Biochemist: This site asks a binder to cover greasy side chains on a helix and neighbouring strands while accommodating the acidic and basic groups around them. The target is a HicB family antitoxin of a type II toxin-antitoxin system, from a Patescibacteria bacterium, and the design is a 65-residue minibinder.

The target sequence is: MTNNLNLNLSVSIFKEGKYFIAYSSALDISTAGKTFEESKKRFNEVVQIFFEETSKKGKLEETLSNLGWQKIKQQWSPPTFISHIQEEIRVQVPA

The starting binder is: MRDRKERVAAFMTQLHASVLRYRLGRYDSEEEVVESLLNKAVIFLDMDEEEAKAFIRREIEKALQ

The predicted pose of the binder on its target:
Amino acid sequence: MTNNLNLNLSVSIFKEGKYFIAYSSALDISTAGKTFEESKKRFNEVVQIFFEETSKKGKLEETLSNLGWQKIKQQWSPPTFISHIQEEIRVQVPA
Amino acid sequence: MRDRKERVAAFMTQLHASVLRYRLGRYDSEEEVVESLLNKAVIFLDMDEEEAKAFIRREIEKALQ
């Protein structure tokens, strides 16, 4: 039985060195690109293929469960993303 | 719907991102990178686990050169 999924995923896009990395902890998927747009585009393509292939192989539920997703009322919910925060942390480092 | 070339490209994009992250200290070892990509190689590339591990190790070594 096939379900269409409308999912809201939290995706972090950050710059490390010369590359933009897109990461989703819910799927444990990372992609990289030389630009913000390339990284985001690559990420979207990988996610689409991920769901297509896991569904075709009959492994969607097993794979999502292993990633910490839960099926609630016939809908898959990713692990709850509670917060993204930036904190100012004071540290002392040796000279 | 997706041909093998597209699936390989999608997997390799993830592998290269993981290698970049490994160089930045996000993984404790190369084996941790292999383990993180293993299930994806099985799914994206239709490999068994031993094929996947061997393939991933070779591609990581190429990317690190």

Structural biologist: Every structure and outcome here is computed, with no experimental confirmation. Each mutant is compared with its parent, the best design so far.

Biochemist: Consider T13D with S36R. Does the pair raise, lower or preserve predicted binding?

Structural biologist: It raises it. On the binder's second helix, Ser36 only grazes target Asp28, whereas the longer, positive Arg36 forms a salt bridge with it. On the first helix, Thr13 rests against target Thr31 and Arg42, while Asp13 makes only light contacts. The new bridge plausibly helps, but neither edit is tested alone. Both are carried forward.

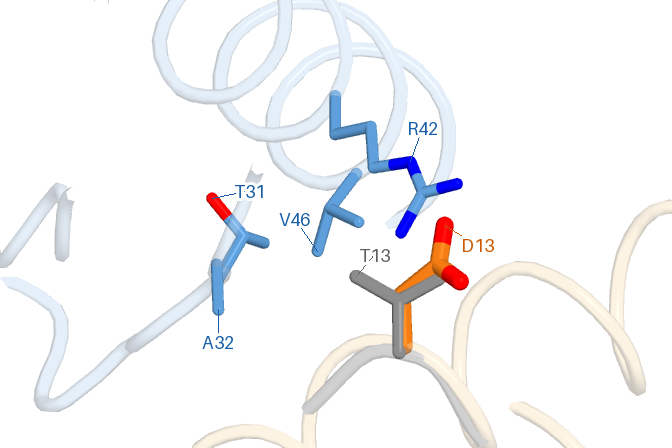
T13D beside target Thr31, Ala32, Arg42 and Val46, with the old side chain gray, the new one orange and target residues blue. Throughout, dashed lines are the polar contacts of just the one model drawn; the description keeps to bonds found in a majority of the models.

Biochemist: True or false: with A17Q and R26S, the mutant is predicted to bind less well than the parent.

Structural biologist: True, far less well. In the parent, binder Ala17 lies against target strand residues Ser30, Thr31 and Ala32, and Arg26, in a binder loop, pairs with target Glu16. The mutant cannot be placed reliably on the target. Glutamine may crowd the strand, and serine lacks the charge for a salt bridge, but their effects cannot be separated.

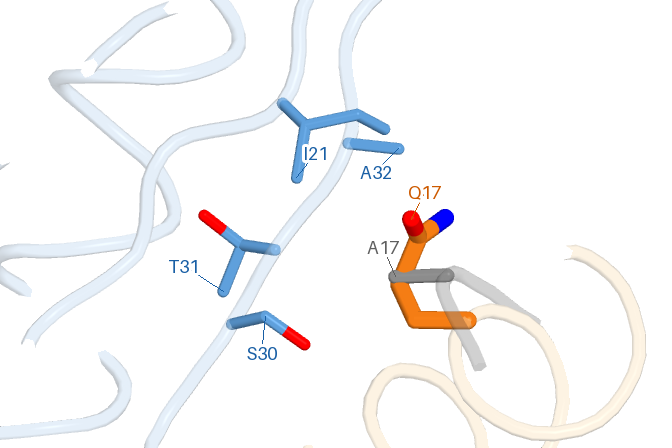
A17Q with target Ile21, Ser30, Thr31 and Ala32.

Biochemist: Is A10L expected to increase affinity?

Structural biologist: No, a large decrease is expected. Ala10, on the binder's first helix, just brushes Val46 and Ile49 of the target helix. Leucine would match their greasy character, yet no dependable binding arrangement emerges. I suspect there is too little room.

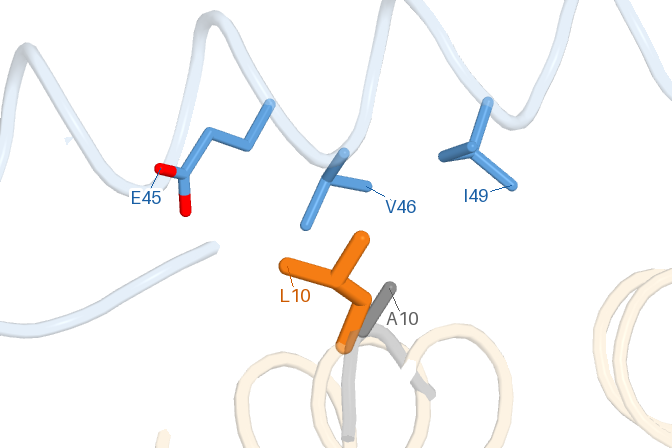
A10L with target Glu45, Val46 and Ile49.

Biochemist: After D13I and A17P, does the modelled binder attach better than before?

Structural biologist: No, it is predicted to attach much less well. Binder Ile13 sits more closely against target Thr31, Arg42 and Val46 than aspartate does, and binder Pro17 keeps alanine's partners and adds target Ile21. However, other contacts go, including binder Arg21 against that same Ile21. Proline lacks the backbone NH for a helical hydrogen bond and may distort the first helix, though either edit could be responsible.

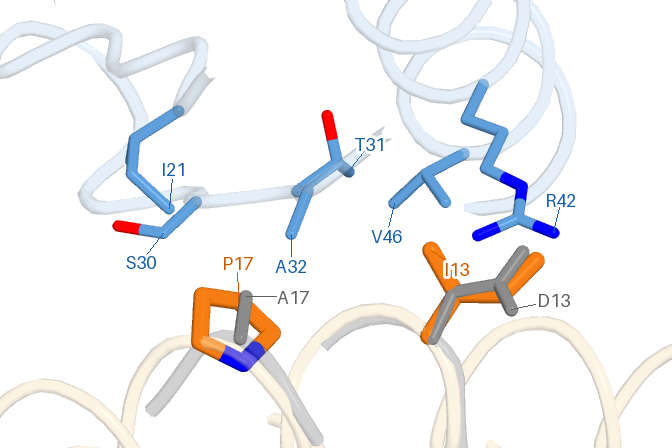
A17P and D13I with target Ile21, Ser30, Thr31, Ala32, Arg42 and Val46.

Biochemist: What's R2E likely to do to binding?

Structural biologist: Likely diminish it. Arg2, in the binder's opening loop, leans on target Ile49 and Glu52 and forms a salt bridge with the latter. Glu2 finds no lasting partner, as might be expected of an acid near another acid. A bridge appears between binder Asp13 and target Arg42, apparently without making up the loss.

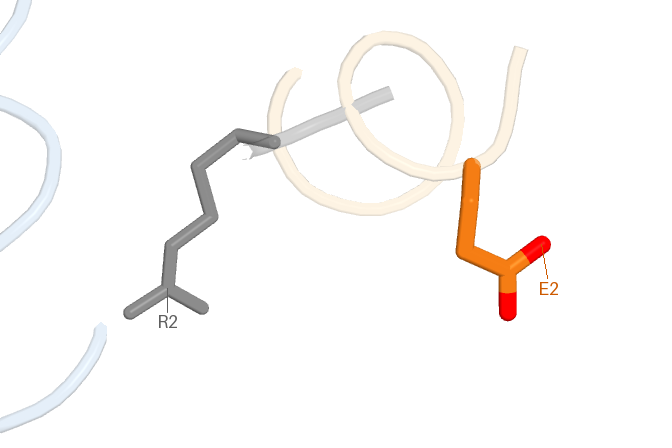
R2E, with the old binder laid onto the new pose and no target residue near enough to draw.

Biochemist: What does R2L do to predicted affinity?

Structural biologist: It lowers it sharply. Binder Leu2 keeps the hydrophobic contact with target Ile49 but gives up Glu52, suggesting that a greasy contact alone is insufficient. The contacts do not explain why the drop is larger than with glutamate.

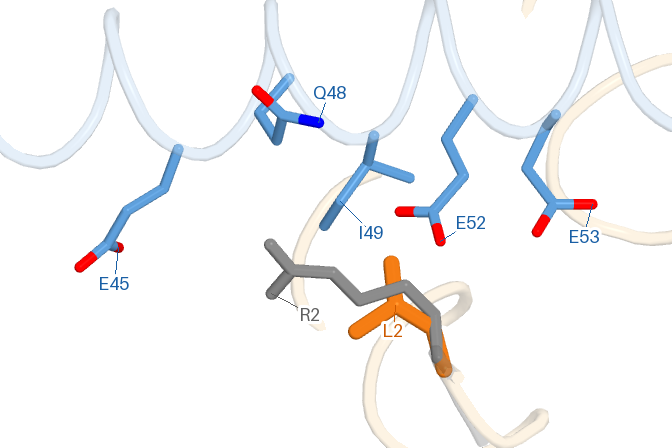
R2L with target Glu45, Gln48, Ile49, Glu52 and Glu53.

Biochemist: Consider A10Q. Is binding predicted to rise, fall or hold?

Structural biologist: To fall a long way. Binder Gln10 presses against target Glu45, Val46 and Ile49, where alanine makes only glancing contact. More contact need not mean a better fit: the extra bulk may keep the helices from settling together, and it brings a polar amide to a partly greasy surface.

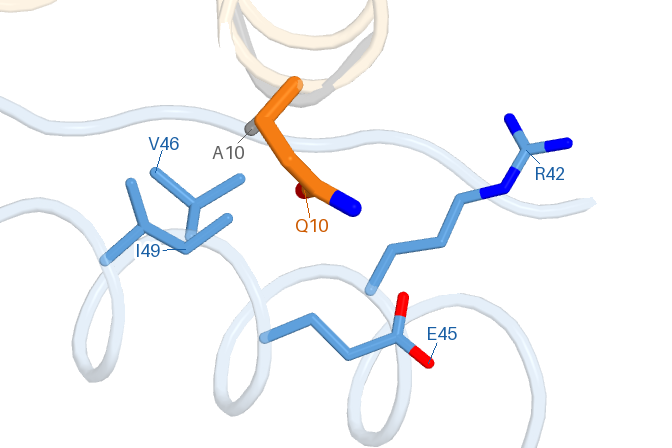
A10Q with target Arg42, Glu45, Val46 and Ile49.

Biochemist: True or false: M1L with R2Y weakens predicted binding.

Structural biologist: True. Binder residue 1 skims target Glu52 as either methionine or leucine. Binder Tyr2 lies against target Gln48, Ile49 and Glu52, but its neutral ring cannot reproduce arginine's salt bridge. That loss is a reasonable explanation, although M1L may contribute.

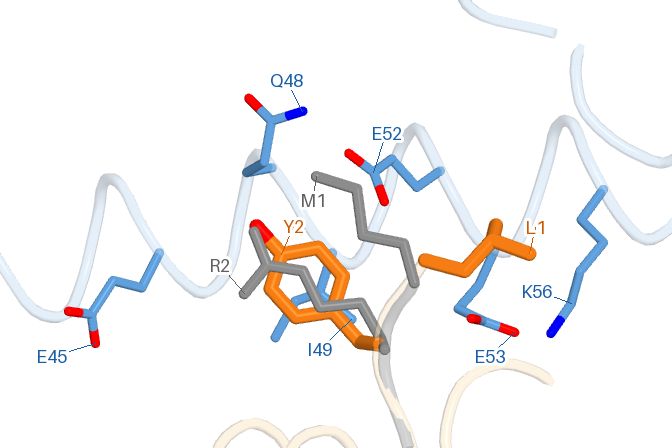
R2Y and M1L with target residues including Gln48, Ile49, Glu52 and Lys56.

Biochemist: Is I43H expected to increase affinity?

Structural biologist: No, a decrease is expected. Ile43, on the binder's second helix, nestles against target Glu53 and Thr54, and its backbone forms a hydrogen bond to target Lys57. His43 keeps target Thr54 and reaches Lys59, but loses the Glu53 contact and the hydrogen bond. The flat, polar ring may seat this part of the helix differently.

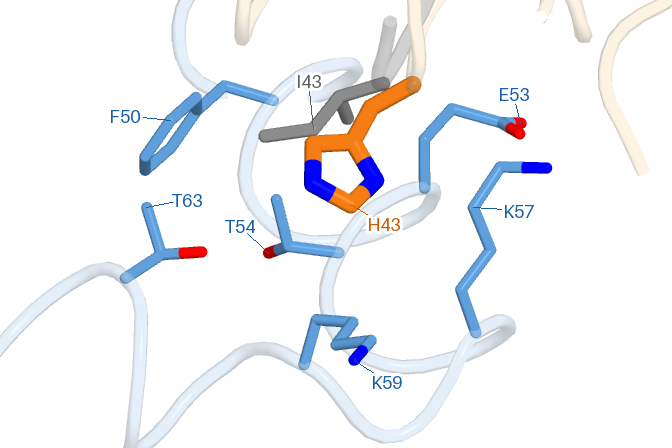
I43H with target Phe50, Glu53, Thr54, Lys57, Lys59 and Thr63.

Biochemist: After Q14E and D46S, is the binder predicted to attach better?

Structural biologist: No, far less well. Gln14, on the binder's first helix, touches target Ile29 and Val46, while Glu14 retains only Ile29. Binder loop residue Asp46 forms a salt bridge with target Lys57, which Ser46 scarcely reaches. Binder Lys40 also loses its contacts with target Leu27, Ile29 and Phe50. Placing a charge beside hydrophobic groups and removing a charge pair could both be costly.

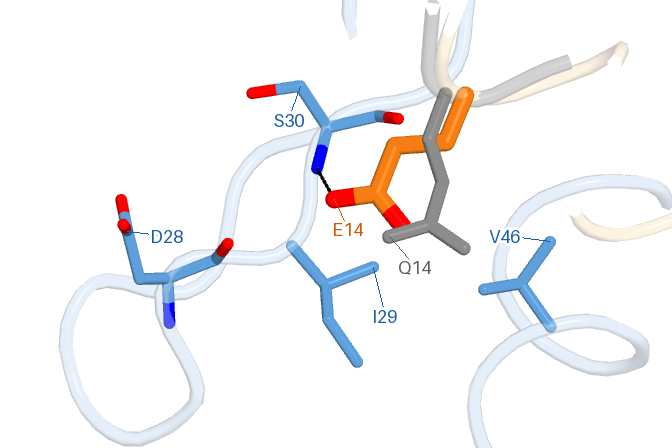
Q14E with target Asp28, Ile29, Ser30 and Val46.

Biochemist: What's R7H likely to do to binding?

Structural biologist: Likely weaken it. Arg7, on the binder's first helix, forms a salt bridge with target Glu53, although it also lies near the positive target Lys57. His7 avoids that like-charge pairing and still touches Glu53, now with a hydrogen bond. A mostly neutral histidine seems a poorer partner for this carboxylate.

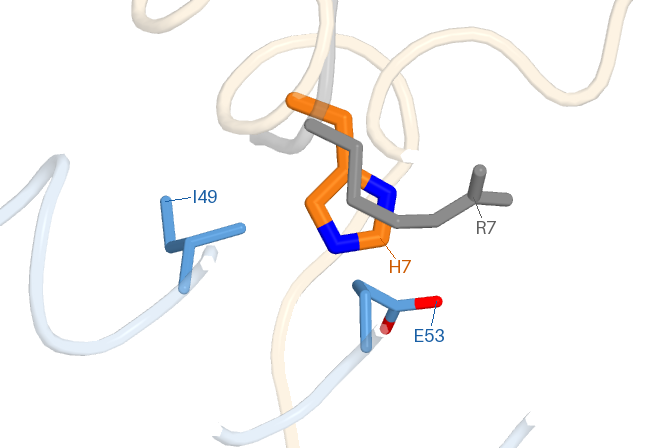
R7H with target Ile49 and Glu53.

Biochemist: What does R2K do to computed affinity?

Structural biologist: It lowers it. Binder Lys2 keeps the positive charge but holds on to neither of arginine's target partners, Ile49 and Glu52. I infer that shape matters too: arginine's longer reach and broad guanidinium group may let it engage both at once.

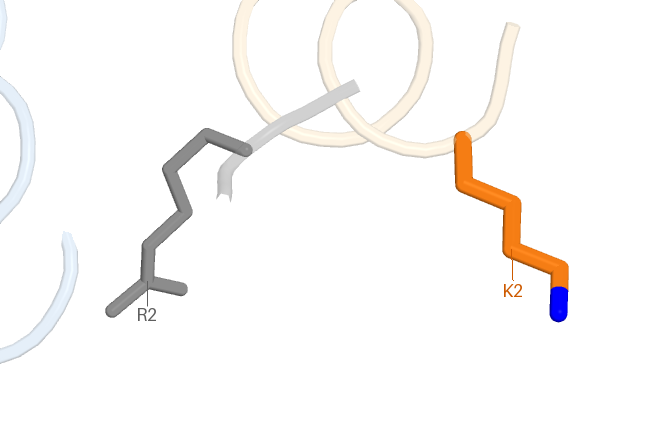
R2K, with the old binder overlaid on the new pose and no target residue close enough to show.

Biochemist: Consider A17I with K40W. Does predicted binding rise, fall or stay level?

Structural biologist: It falls steeply. In the parent, Lys40 on the binder's second helix donates hydrogen bonds to the backbone of target Leu27 and Asp28 while lying along Ile29 and Phe50. Tryptophan cannot mimic that flexible chain with its charged tip, and isoleucine may be too bulky where binder Ala17 meets the target strand. Both ideas are tentative, since the mutant's placement is uncertain.

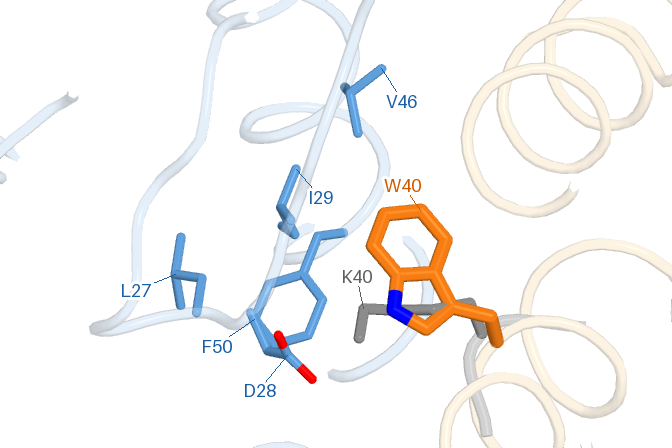
K40W with target Leu27, Asp28, Ile29, Val46 and Phe50.

Biochemist: Is A10V expected to increase affinity?

Structural biologist: No, a large decrease is expected. Binder Val10 turns alanine's light touch on target Val46 and Ile49 into firm contact, but binder Gln14 loses target Ile29. Leucine, glutamine and valine each fare badly as single edits here, which points to size as the shared problem.

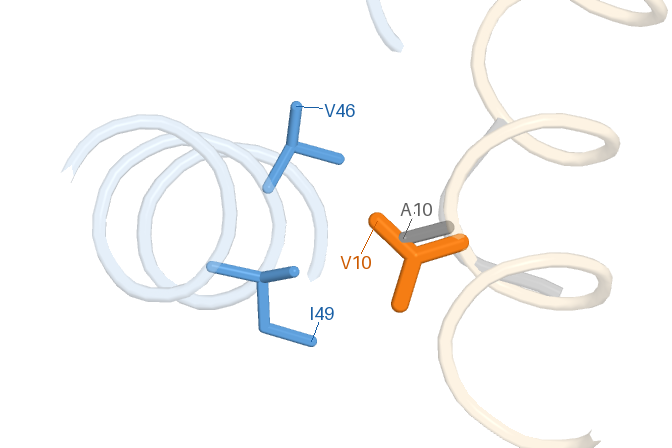
A10V with target Val46 and Ile49.

Biochemist: After E6P and D46E, should we expect the binder to attach better?

Structural biologist: No, expect much weaker attachment. Binder residue 6 grazes target Ile49 either way. Binder Glu46 keeps aspartate's bridge to target Lys57 but comes near the negative target Glu53. Binder Arg2 also loses its close fit against target Ile49 and Glu52, and binder Arg7 its bridge to Glu53. Proline may disturb the start of the first helix, and charge repulsion may add to the cost.

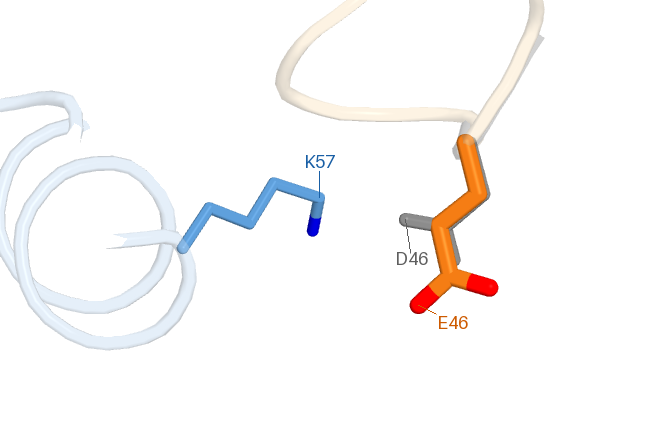
D46E with target Lys57.

Biochemist: What's L24A likely to do to binding?

Structural biologist: Likely enhance it. Residue 24, on the binder's first helix, touches target Glu16 as either leucine or alanine. With alanine, binder His16, Leu20 and Arg21 gain contacts with target Tyr19, Ile21 and Tyr23 respectively, though Arg21 loses a salt bridge to Glu16. The smaller side chain may let the helix settle against the target strands. This mutant becomes the parent, retaining T13D and S36R.

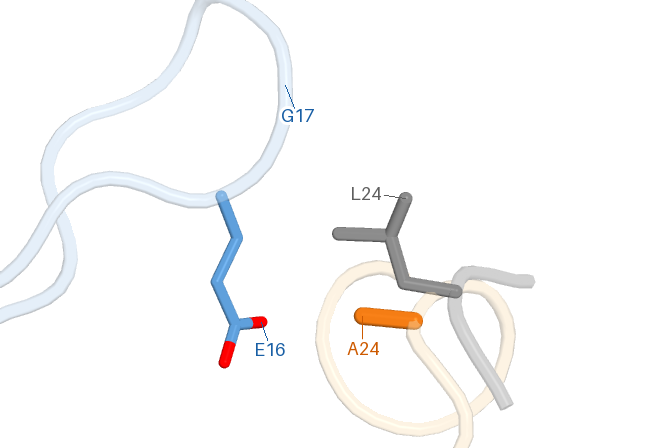
L24A with target Glu16 and Gly17.

Biochemist: What do E30Q and N39T do to predicted affinity?

Structural biologist: Nothing meaningful; it holds steady. Both sit on the binder's second helix. Residue 30 has no persistent target contact before or after, and residue 39 only brushes target Thr63 in either form, which probably explains the tolerance. Binder Ala24 loses its contact with target Glu16 at no evident cost. The parent stays as it is.

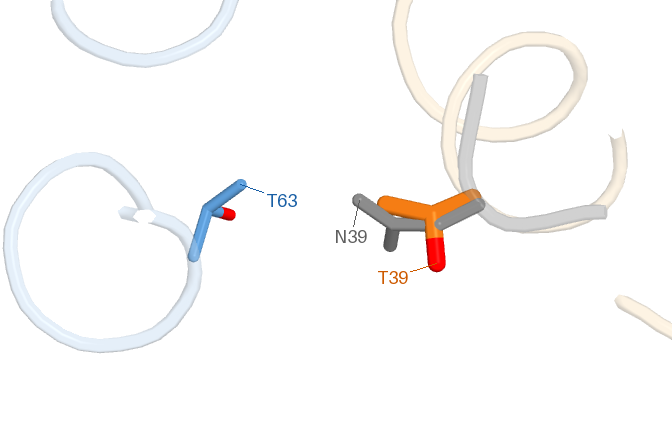
N39T with target Thr63.

Biochemist: Consider A17P with A24F. Does that raise, lower or preserve modelled binding?

Structural biologist: It lowers it greatly. Binder Pro17 keeps target Thr31 and Ala32 but loses Ser30, while binder Phe24 touches target Gly17 as well as Glu16. Binder Arg21 regains its bridge to Glu16, yet binder His16 leaves target Tyr19, and binder Leu20 and Arg21 leave target Ile21. This resembles a reversal of the L24A rearrangement, but renewed bulk cannot be separated from proline's effect on the helix.

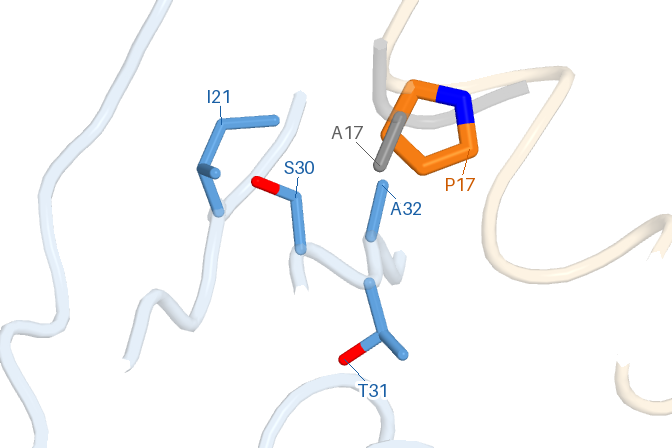
A17P with target Ile21, Ser30, Thr31 and Ala32.

Biochemist: True or false: with M1D and R23Q, the mutant is predicted to bind less well than the parent.

Structural biologist: False, it is predicted to bind about as well. Neither the binder's first residue nor residue 23 on its first helix engages the target consistently, before or after, so their charges seem to matter little. These edits are not kept.

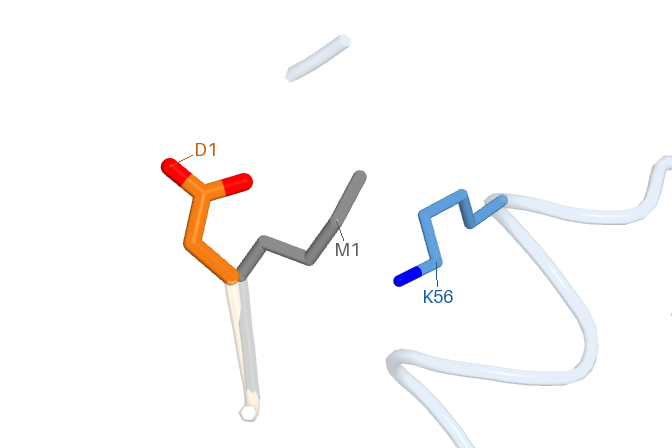
M1D with target Lys56.

Biochemist: Which design comes out best overall?

Structural biologist: The one carrying T13D, S36R and L24A, which is predicted to bind far better than the start and has a confidently modelled interface.

Its sequence is: MRDRKERVAAFMDQLHASVLRYRAGRYDSEEEVVERLLNKAVIFLDMDEEEAKAFIRREIEKALQ

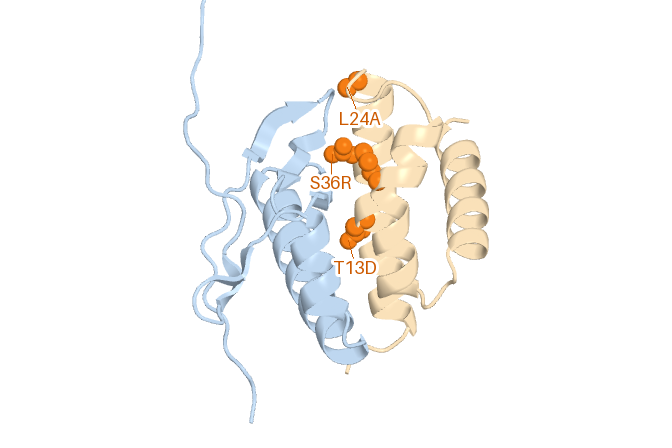
The whole final complex, with the target pale blue, the binder pale orange and the side chains changed by T13D, L24A and S36R as orange spheres.

Biochemist: So what does this target want from a binder?

Structural biologist: The predictions favor a close-fitting centre surrounded by matched charges. Binder Phe44, never edited, covers target Val46, Ile49 and Phe50. Around it, the favored binder has a branched, hydrophobic Ile43, a neutral Gln14 and a Lys40 that reaches the target backbone, while its His16, Leu20 and Arg21 lie across the target strands. Binder Arg2, Arg26, Arg36 and Asp46 pair with target Glu52, Glu16, Asp28 and Lys57 respectively, and binder Arg7 meets target Glu53.

Single edits support arginine at binder positions 2 and 7, isoleucine at 43 and alanine at 10 and 24. The preferences at 13, 14, 26, 36, 40 and 46, and for a small alanine at 17, rest on paired edits and are less certain. The predictions argue against added bulk at those alanines, proline in the first helix and giving up the charge pairs, even by swapping binder Arg2 for lysine.